# Mutating a minibinder against a CBS domain-containing protein

The target was a CBS domain-containing protein from Alphaproteobacteria.

Target sequence: MPTRRLMPDVIRNQELSCLPPGATVRDAATLMAERRIAAVLVTEGRALKGIVTERDMTTRVVAAGLDPETTPLSSVMTADPDTLEPSATALAALDLMERRHYRHLPVAVDGEVVGMVSIRDLFAVVRTHLEDELRSREAYMFGSGYSAEATLG

Starting minibinder: MSPAERRRIKEELKADLVDLLRGGFTEERAIYIIFRAERTGLKHEVVLEVGREHPEVLEELPSSDDEIARTKAEFVSFLRRLVEFLEREEQ

This is the structural model for those sequences.
Amino acid sequence: MPTRRLMPDVIRNQELSCLPPGATVRDAATLMAERRIAAVLVTEGRALKGIVTERDMTTRVVAAGLDPETTPLSSVMTADPDTLEPSATALAALDLMERRHYRHLPVAVDGEVVGMVSIRDLFAVVRTHLEDELRSREAYMFGSGYSAEATLG
Amino acid sequence: MSPAERRRIKEELKADLVDLLRGGFTEERAIYIIFRAERTGLKHEVVLEVGREHPEVLEELPSSDDEIARTKAEFVSFLRRLVEFLEREEQ
């Protein structure tokens, strides 16, 4: 787990969910619903400008009484969000998420977005890491003796 | 880290893991507990001691189509297997 990099080890073949700063809150909510995601990236071309999350929809749009049909993402997004590089580790991502209470982090190179990692992505990585650990230990034991099936009684 | 601090952190992680498994399971909580256990080098001790002291939290859960319940069941299954494996290594 400590050596797993955000790309390609955590994120592969990811379709980015991006909208321009002038897109509406409705556009973002629709994209979130269609793709079953909790955050969208706000970009101009490939340049990362911000991020909008489901929590932002609740706190910055609904609670503020803003009209989703006319409110641009630029007015409710988190501008210039923290990012990580593709080479960052899963541990670095978890550490930053814990310190800053983020559930999503953009992955960027020179201000251009290349991915987004969520806490759910990291949970899958942790689970796979733990499964690999058990498999490695079981292989070591069986390499010196009997199969696990012989001992499961 | 000092032996006293190590024991304190271990007991905190054990309590957090038990609380997670007794109610309110979320992927986020599970991840942060495992992450902290890995960072401190305490994962195996924490998992083994929880399995010994609170075996009821590792009881096999029924199948479910609910994603959170299924994810919890998979997590519990992993913890049970790790406890069994670690107990064999001690013998």

Every structure and every effect on binding described here was computed, not measured.

1. The mutation F85V, in the binder's fourth helix, ranked better than the starting design. The phenylalanine had rested against the target's R137 and M141. The smaller valine stayed with R137 and touched E138, while the binder's R88 took over the contact with M141. Hydrogen bonds from binder E38 to target H129 and from binder H44 to target E133 were lost, so the gain may have come from an easier fit at this end of the helix. V85 was carried forward.

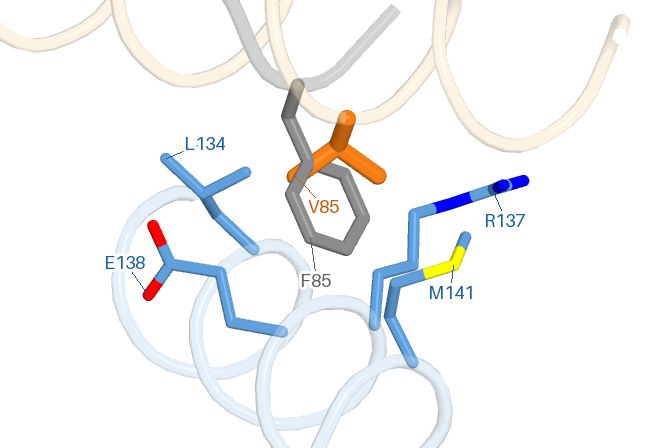
F85V beside target L134, R137, E138 and M141, with the old side chain in gray, the new one in orange and the target's residues in blue. Throughout, dashed lines are the polar contacts of just the one model drawn; only those that persist from model to model count as bonds in the text.

2. With E27P, in the second helix, predicted binding was essentially unchanged from the best design so far. The glutamate had touched target F123 and formed a salt bridge with R127, whereas the proline met I119 in a repositioned complex. Binder I31 gained the target's L94 and L122, but binder I34 lost L130. The gains and losses may have cancelled out, and the mutation was not kept.

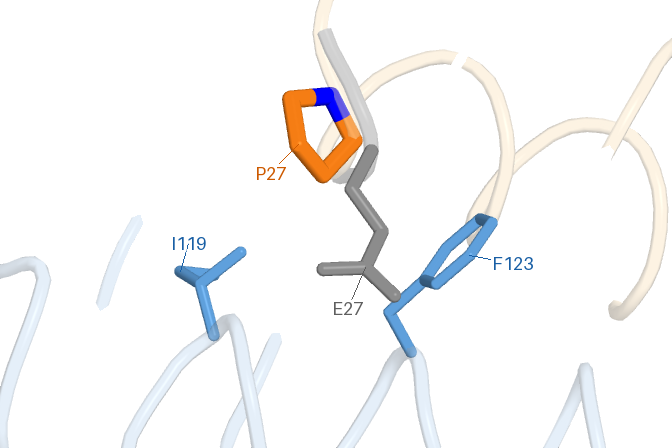
E27P near target I119 and F123, with the old binder laid onto the new pose.

3. Q91R, at the binder's C-terminus, made no real difference to the ranking. Neither glutamine nor arginine made a lasting contact with the target, which probably left the added charge little to act on. Q91 stayed.

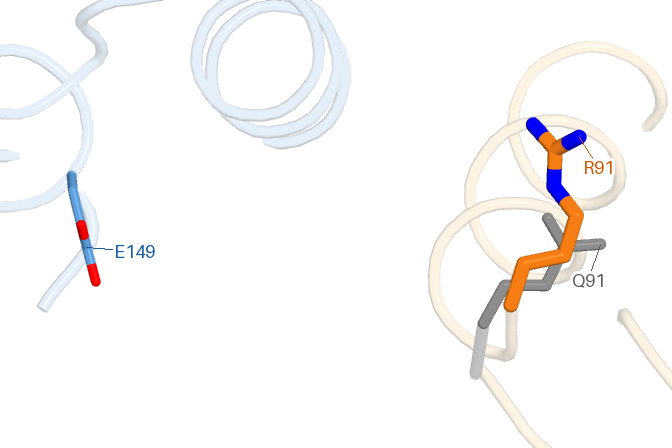
Q91R, shown with target E149.

4. The design carrying both I31R and Y32R, in the second helix, ranked far worse. The isoleucine had lain against target F123 and V126, and the tyrosine against L94, E98 and I119, with a hydrogen bond to the backbone of E98. The mutant could not be placed reliably on the target, so there were no new contacts to inspect. Long, charged side chains plausibly suited this largely hydrophobic patch poorly, though neither mutation could be blamed alone. Both were dropped.

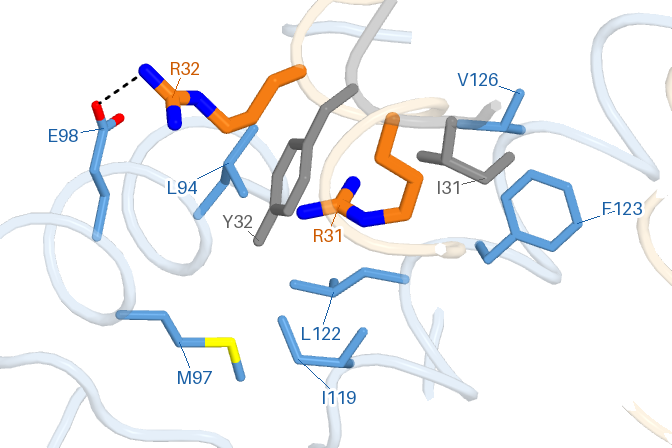
I31R and Y32R, with target residues including L94, E98, I119, F123 and V126.

5. R81E together with V85F, both in the fourth helix, came out far behind in the prediction. The arginine had formed salt bridges with target E131 and E138, and the glutamate retained only the contact with L134. The restored phenylalanine touched target R137 but not E138, and the binder as a whole moved. Putting an acid where a base had paired with acids was a likely cost, as was undoing the earlier gain at position 85, but their shares could not be separated. Neither was kept.

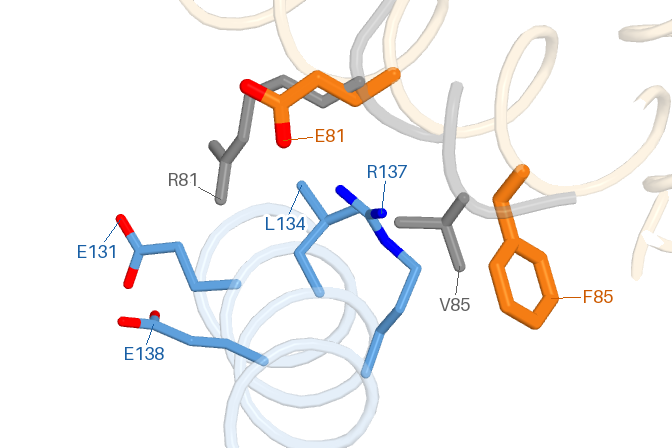
R81E and V85F with target E131, L134, R137 and E138.

6. Pairing I31S in the second helix with S63P in a loop was computed to be favorable. The isoleucine had contacted target F123 and V126; the serine sat against L94 instead, as the binder settled into a different position. Binder F25 and A30 now reached target F123, and binder Y32 reached L91, although the salt bridge from binder E27 to target R127 disappeared. Position 63 had no persistent contact before or after. A smaller residue at 31 may have let the helix reseat, but proline could also have helped by stiffening its loop. Both mutations joined the best design so far.

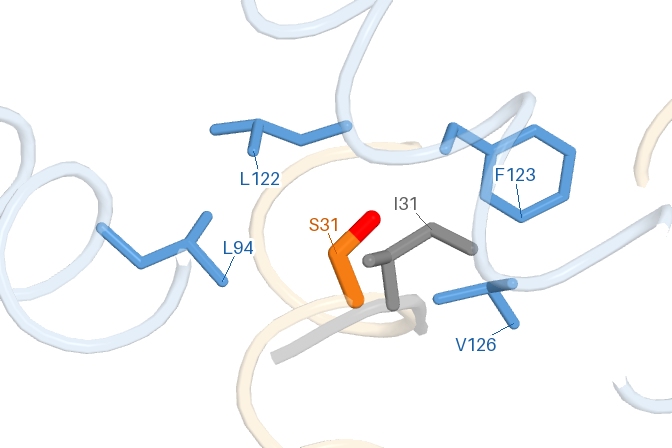
I31S among target L94, L122, F123 and V126, with the old binder superimposed on the new pose.

7. E28K in the second helix, combined with R81M in the fourth, left predicted binding about where it was. The lysine preserved the contact with target I119 and added a salt bridge to E98. The methionine preserved the contact with target L134 but gave up arginine's salt bridge to E138. A charge pair gained in one place may have paid for the pair lost in the other. The best design so far stayed as it was.

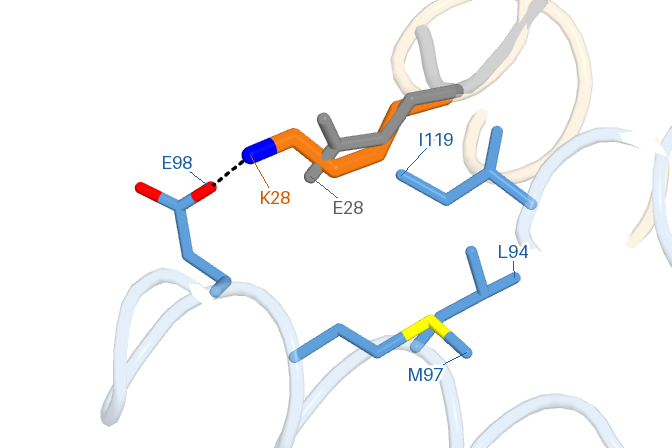
E28K with target L94, M97, E98 and I119.

8. F78N, in the fourth helix, ranked about level with the best design so far. The aromatic ring had spanned target R127, L130, E131 and L134, while the asparagine reached only L130 and L134. Trading a broad hydrophobic surface for a small polar group would usually carry a cost, and the contacts did not explain why none appeared. F78 was retained.

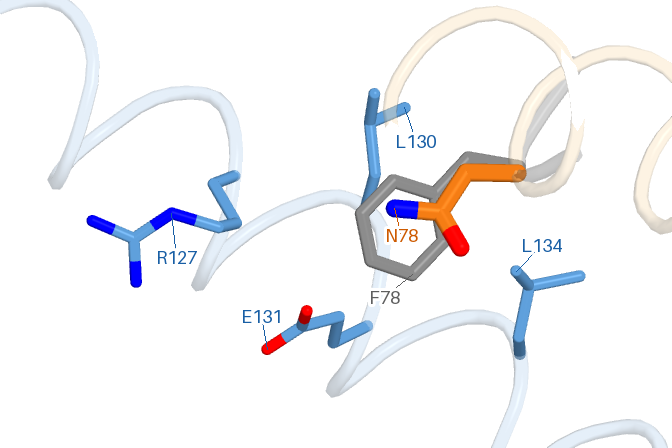
F78N with target R127, L130, E131 and L134.

9. On its own, R81E reduced predicted binding. Both side chains leaned on target L134, but arginine's salt bridge with E138 gave way to a pair of neighboring negative charges. The binder's E74 also ended up near the target's E131, another acid. Repulsion along this acidic stretch of target helix was a reasonable explanation, and the arginine stayed.

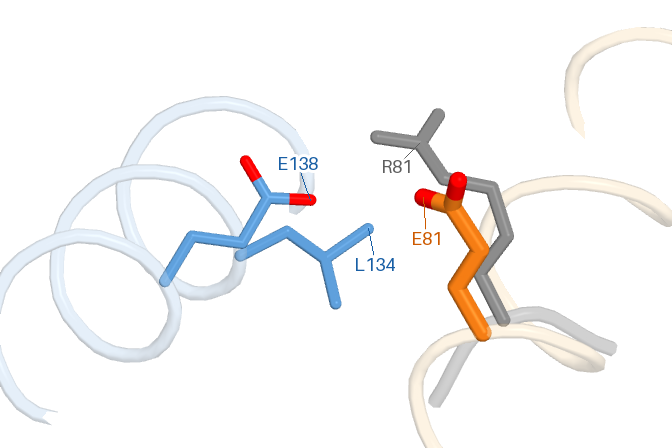
R81E beside target L134 and E138.

10. The predicted effect of L82K, in the fourth helix, was strongly negative. The leucine had made a hydrophobic contact with target L134. The lysine left it for a salt bridge with target E133, which also brought its charge near the positive R137. Farther away, binder F25, S31 and Y32 lost their respective contacts with target F123, L94 and L91, though other contacts formed. The new salt bridge apparently could not make up for the disturbed packing and nearby repulsion, and the mutation was discarded.

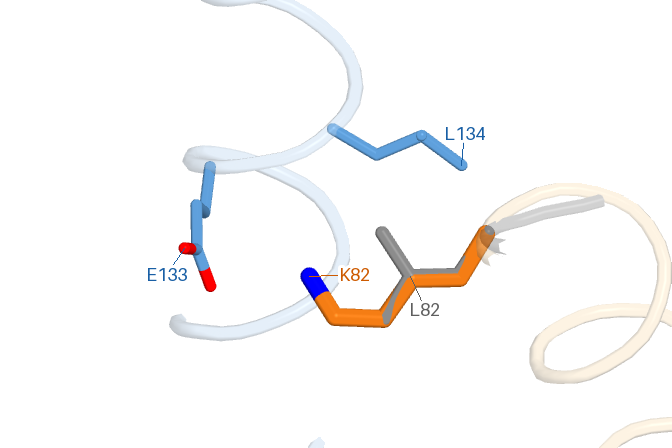
L82K near target E133 and L134, with the old binder overlaid on the new pose.

11. F35I, in the second helix, came out behind in the prediction. The phenylalanine had occupied a hydrophobic pocket lined by target M1, P2, A90, L94, V125 and V126. The isoleucine held on to M1, L94 and V126 and picked up L91, but no longer reached P2, A90 or V125. Binder K43 also lost its hydrogen bond to target H129. Hydrophobic character alone seemed insufficient without the ring's reach and shape, so F35 remained.

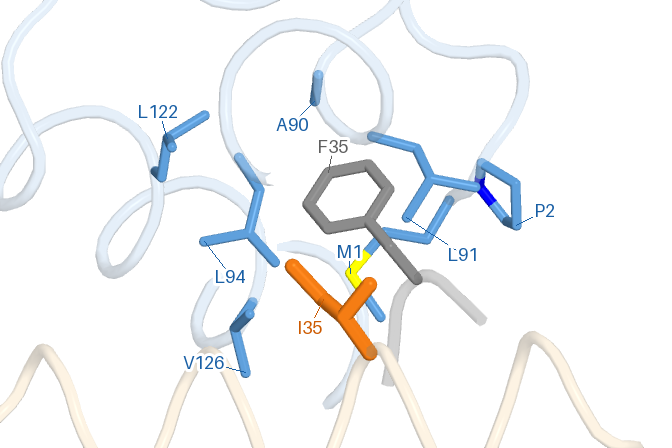
F35I among target M1, P2, A90, L91, L94, L122 and V126.

12. F35V ranked far worse than the best design so far. The valine touched target M1, L91 and L94, missing even V126, which both phenylalanine and isoleucine had reached. The binder's nearby E38 also came away from target M1, P2 and H129. This suggested that a still shorter side chain left more of the pocket empty and loosened its surroundings. The valine was not kept.

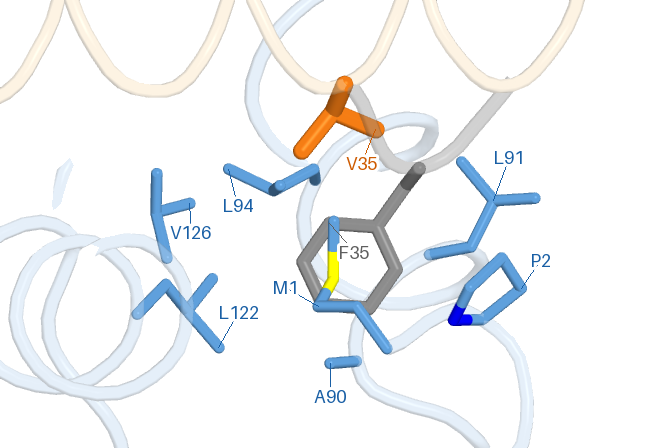
F35V with target M1, P2, A90, L91, L94, L122 and V126.

13. F35W was computed to be unfavorable. The tryptophan kept all of phenylalanine's target partners and added R4, while binder E38 lost its contact with target P2. Those small differences did not clearly account for the result, though the larger ring may have crowded the pocket. Phenylalanine stayed, having outranked both smaller and larger replacements.

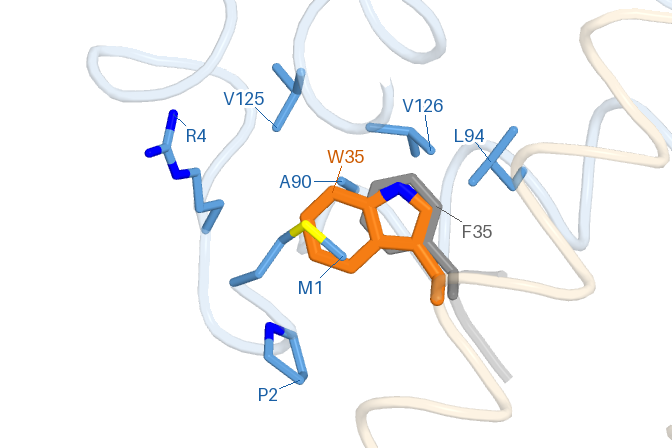
F35W with target M1, P2, R4, A90, L94, V125 and V126.

14. Predicted binding was sharply reduced by R81F. The ring still met target L134 but could not replace arginine's salt bridge to E138, and binder E74 drew close to the similarly charged target E131. The lost bridge probably mattered, yet it could not be the whole story, since glutamate had lost it too and fared less badly. A rigid ring may have fitted this site less well than a flexible chain. The mutation was dropped.

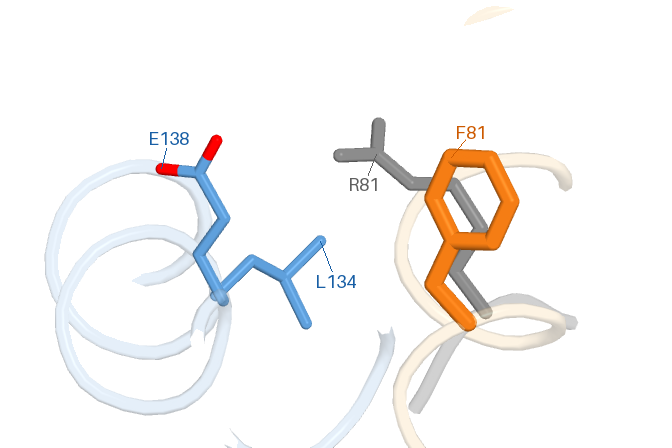
R81F beside target L134 and E138.

15. T71R, in the fourth helix, fell far behind in the prediction. The threonine had sat against target F123, and with arginine no dependable arrangement of the complex emerged. Because binder F25, E27 and A30 also gathered around that ring, there may have been no room for a long, charged side chain. T71 stayed.

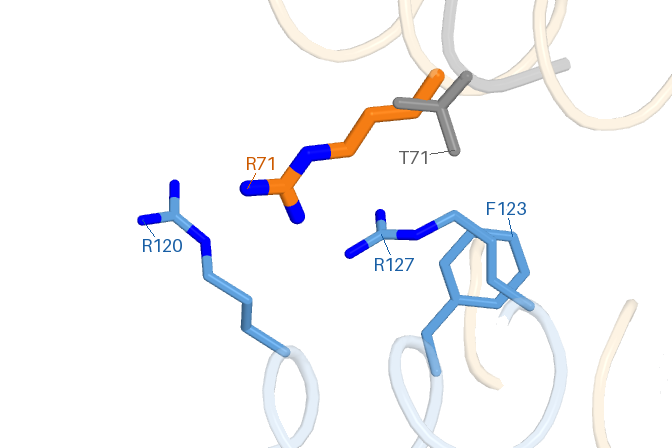
T71R with target R120, F123 and R127.

16. The combination of E27P and E38Y, both in the second helix, ranked worse. Proline maintained the contact with target F123. Tyrosine still touched target M1, P2 and H129 and removed a negative charge from beside E133, but it lost glutamate's hydrogen bond to H129. Elsewhere, binder R39 gained a salt bridge to target D95, while binder F25, S31 and Y32 parted from target F123, L94 and L91. E27P had been neutral earlier, but in a differently seated design, so the decline could not be assigned to E38Y alone. Neither was carried forward.

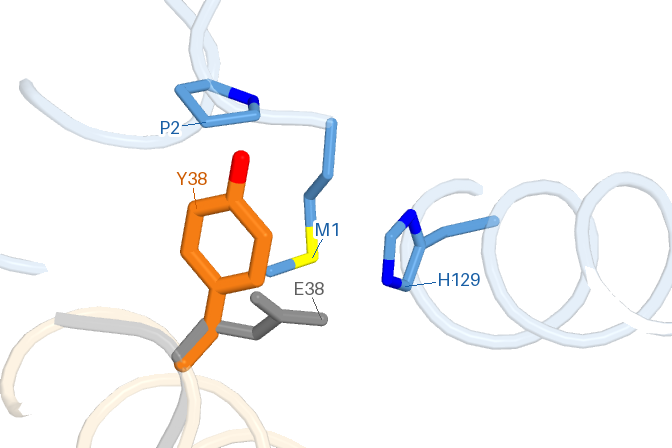
E38Y near target M1, P2 and H129, with the old binder laid onto the new pose.

17. E28L improved predicted binding. The glutamate had touched only target I119, whereas the leucine also lay against M97 and E98. One helical turn along, binder Y32 gained contacts with target D95 and E98. Leucine probably suited the nonpolar methionine and isoleucine side chains, and it also took a negative charge away from an acidic part of the target. This became the best design so far.

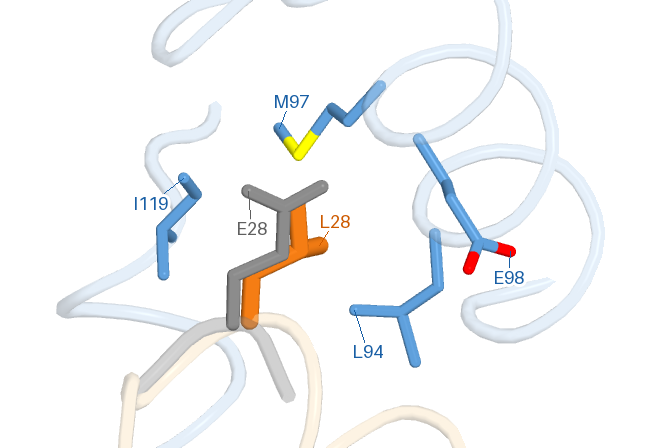
E28L with target L94, M97, E98 and I119.

18. R81F, now made in the design containing L28, had a strongly negative predicted effect. The phenylalanine touched target L134 and E138, but arginine's salt bridge was gone. Distant contacts slipped too: binder L28 lost target M97, binder Y32 lost E98, and binder E38 lost its packing against H129. The same result in a second background strengthened the case that this ring was a poor match for position 81, and the arginine was retained.

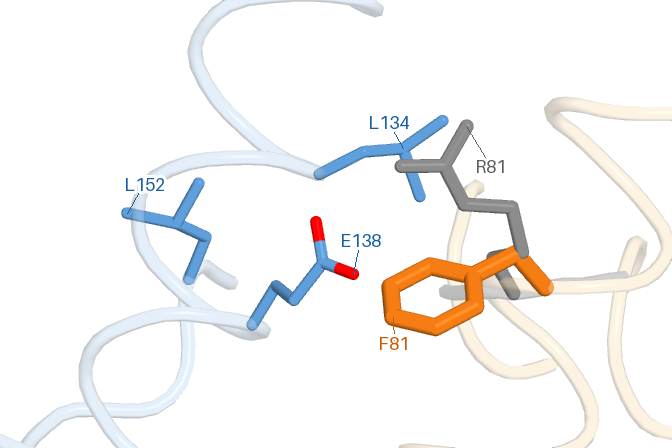
R81F with target L134, E138 and L152.

The best design overall was design 17, which carried E28L, I31S, S63P and F85V. It ranked far better than the start, and its interface was predicted with confidence.

Final minibinder: MSPAERRRIKEELKADLVDLLRGGFTELRASYIIFRAERTGLKHEVVLEVGREHPEVLEELPPSDDEIARTKAEFVSFLRRLVEVLEREEQ

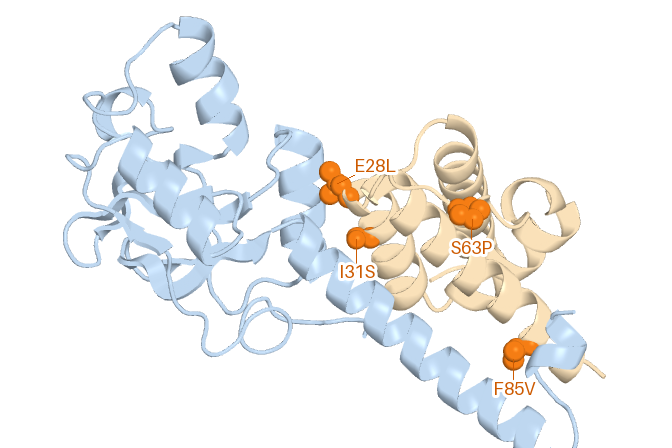
The whole final complex, with the target in pale blue, the binder in pale orange and the side chains that differ from the start as orange spheres.

Against this target, the predictions favored a binder whose second helix covered the hydrophobic surface around target L94, I119, F123 and V126 with side chains of well-matched size. On the binder, that meant leucine at 28, tyrosine at 32 and especially phenylalanine at 35, where isoleucine, valine and tryptophan all ranked lower. A small serine at 31 was favored too, though it was only tested alongside proline at 63.

Along the binder's fourth helix, the predictions favored a compact threonine at 71 against target F123, a hydrophobic leucine at 82 against target L134, and valine over phenylalanine at 85. Arginine suited position 81, where it could both lie along target L134 and pair with E138; methionine was tolerated there in the company of E28K. Salt bridges from binder K43, E67, E74 and E89 to target E133, R120, R127 and R137, respectively, also featured in the modelled interface, but were never tested by mutation. Binder positions 78 and 91 each tolerated the one replacement tried.

The changes to avoid, according to the predictions, were long, positively charged side chains at binder positions 71 and 82 or at 31 and 32 together, glutamate or phenylalanine at 81, and the pairing of proline at 27 with tyrosine at 38. Overall, they favored keeping the hydrophobic contacts closely fitted and using charge only where it could meet an opposite charge without disturbing that fit.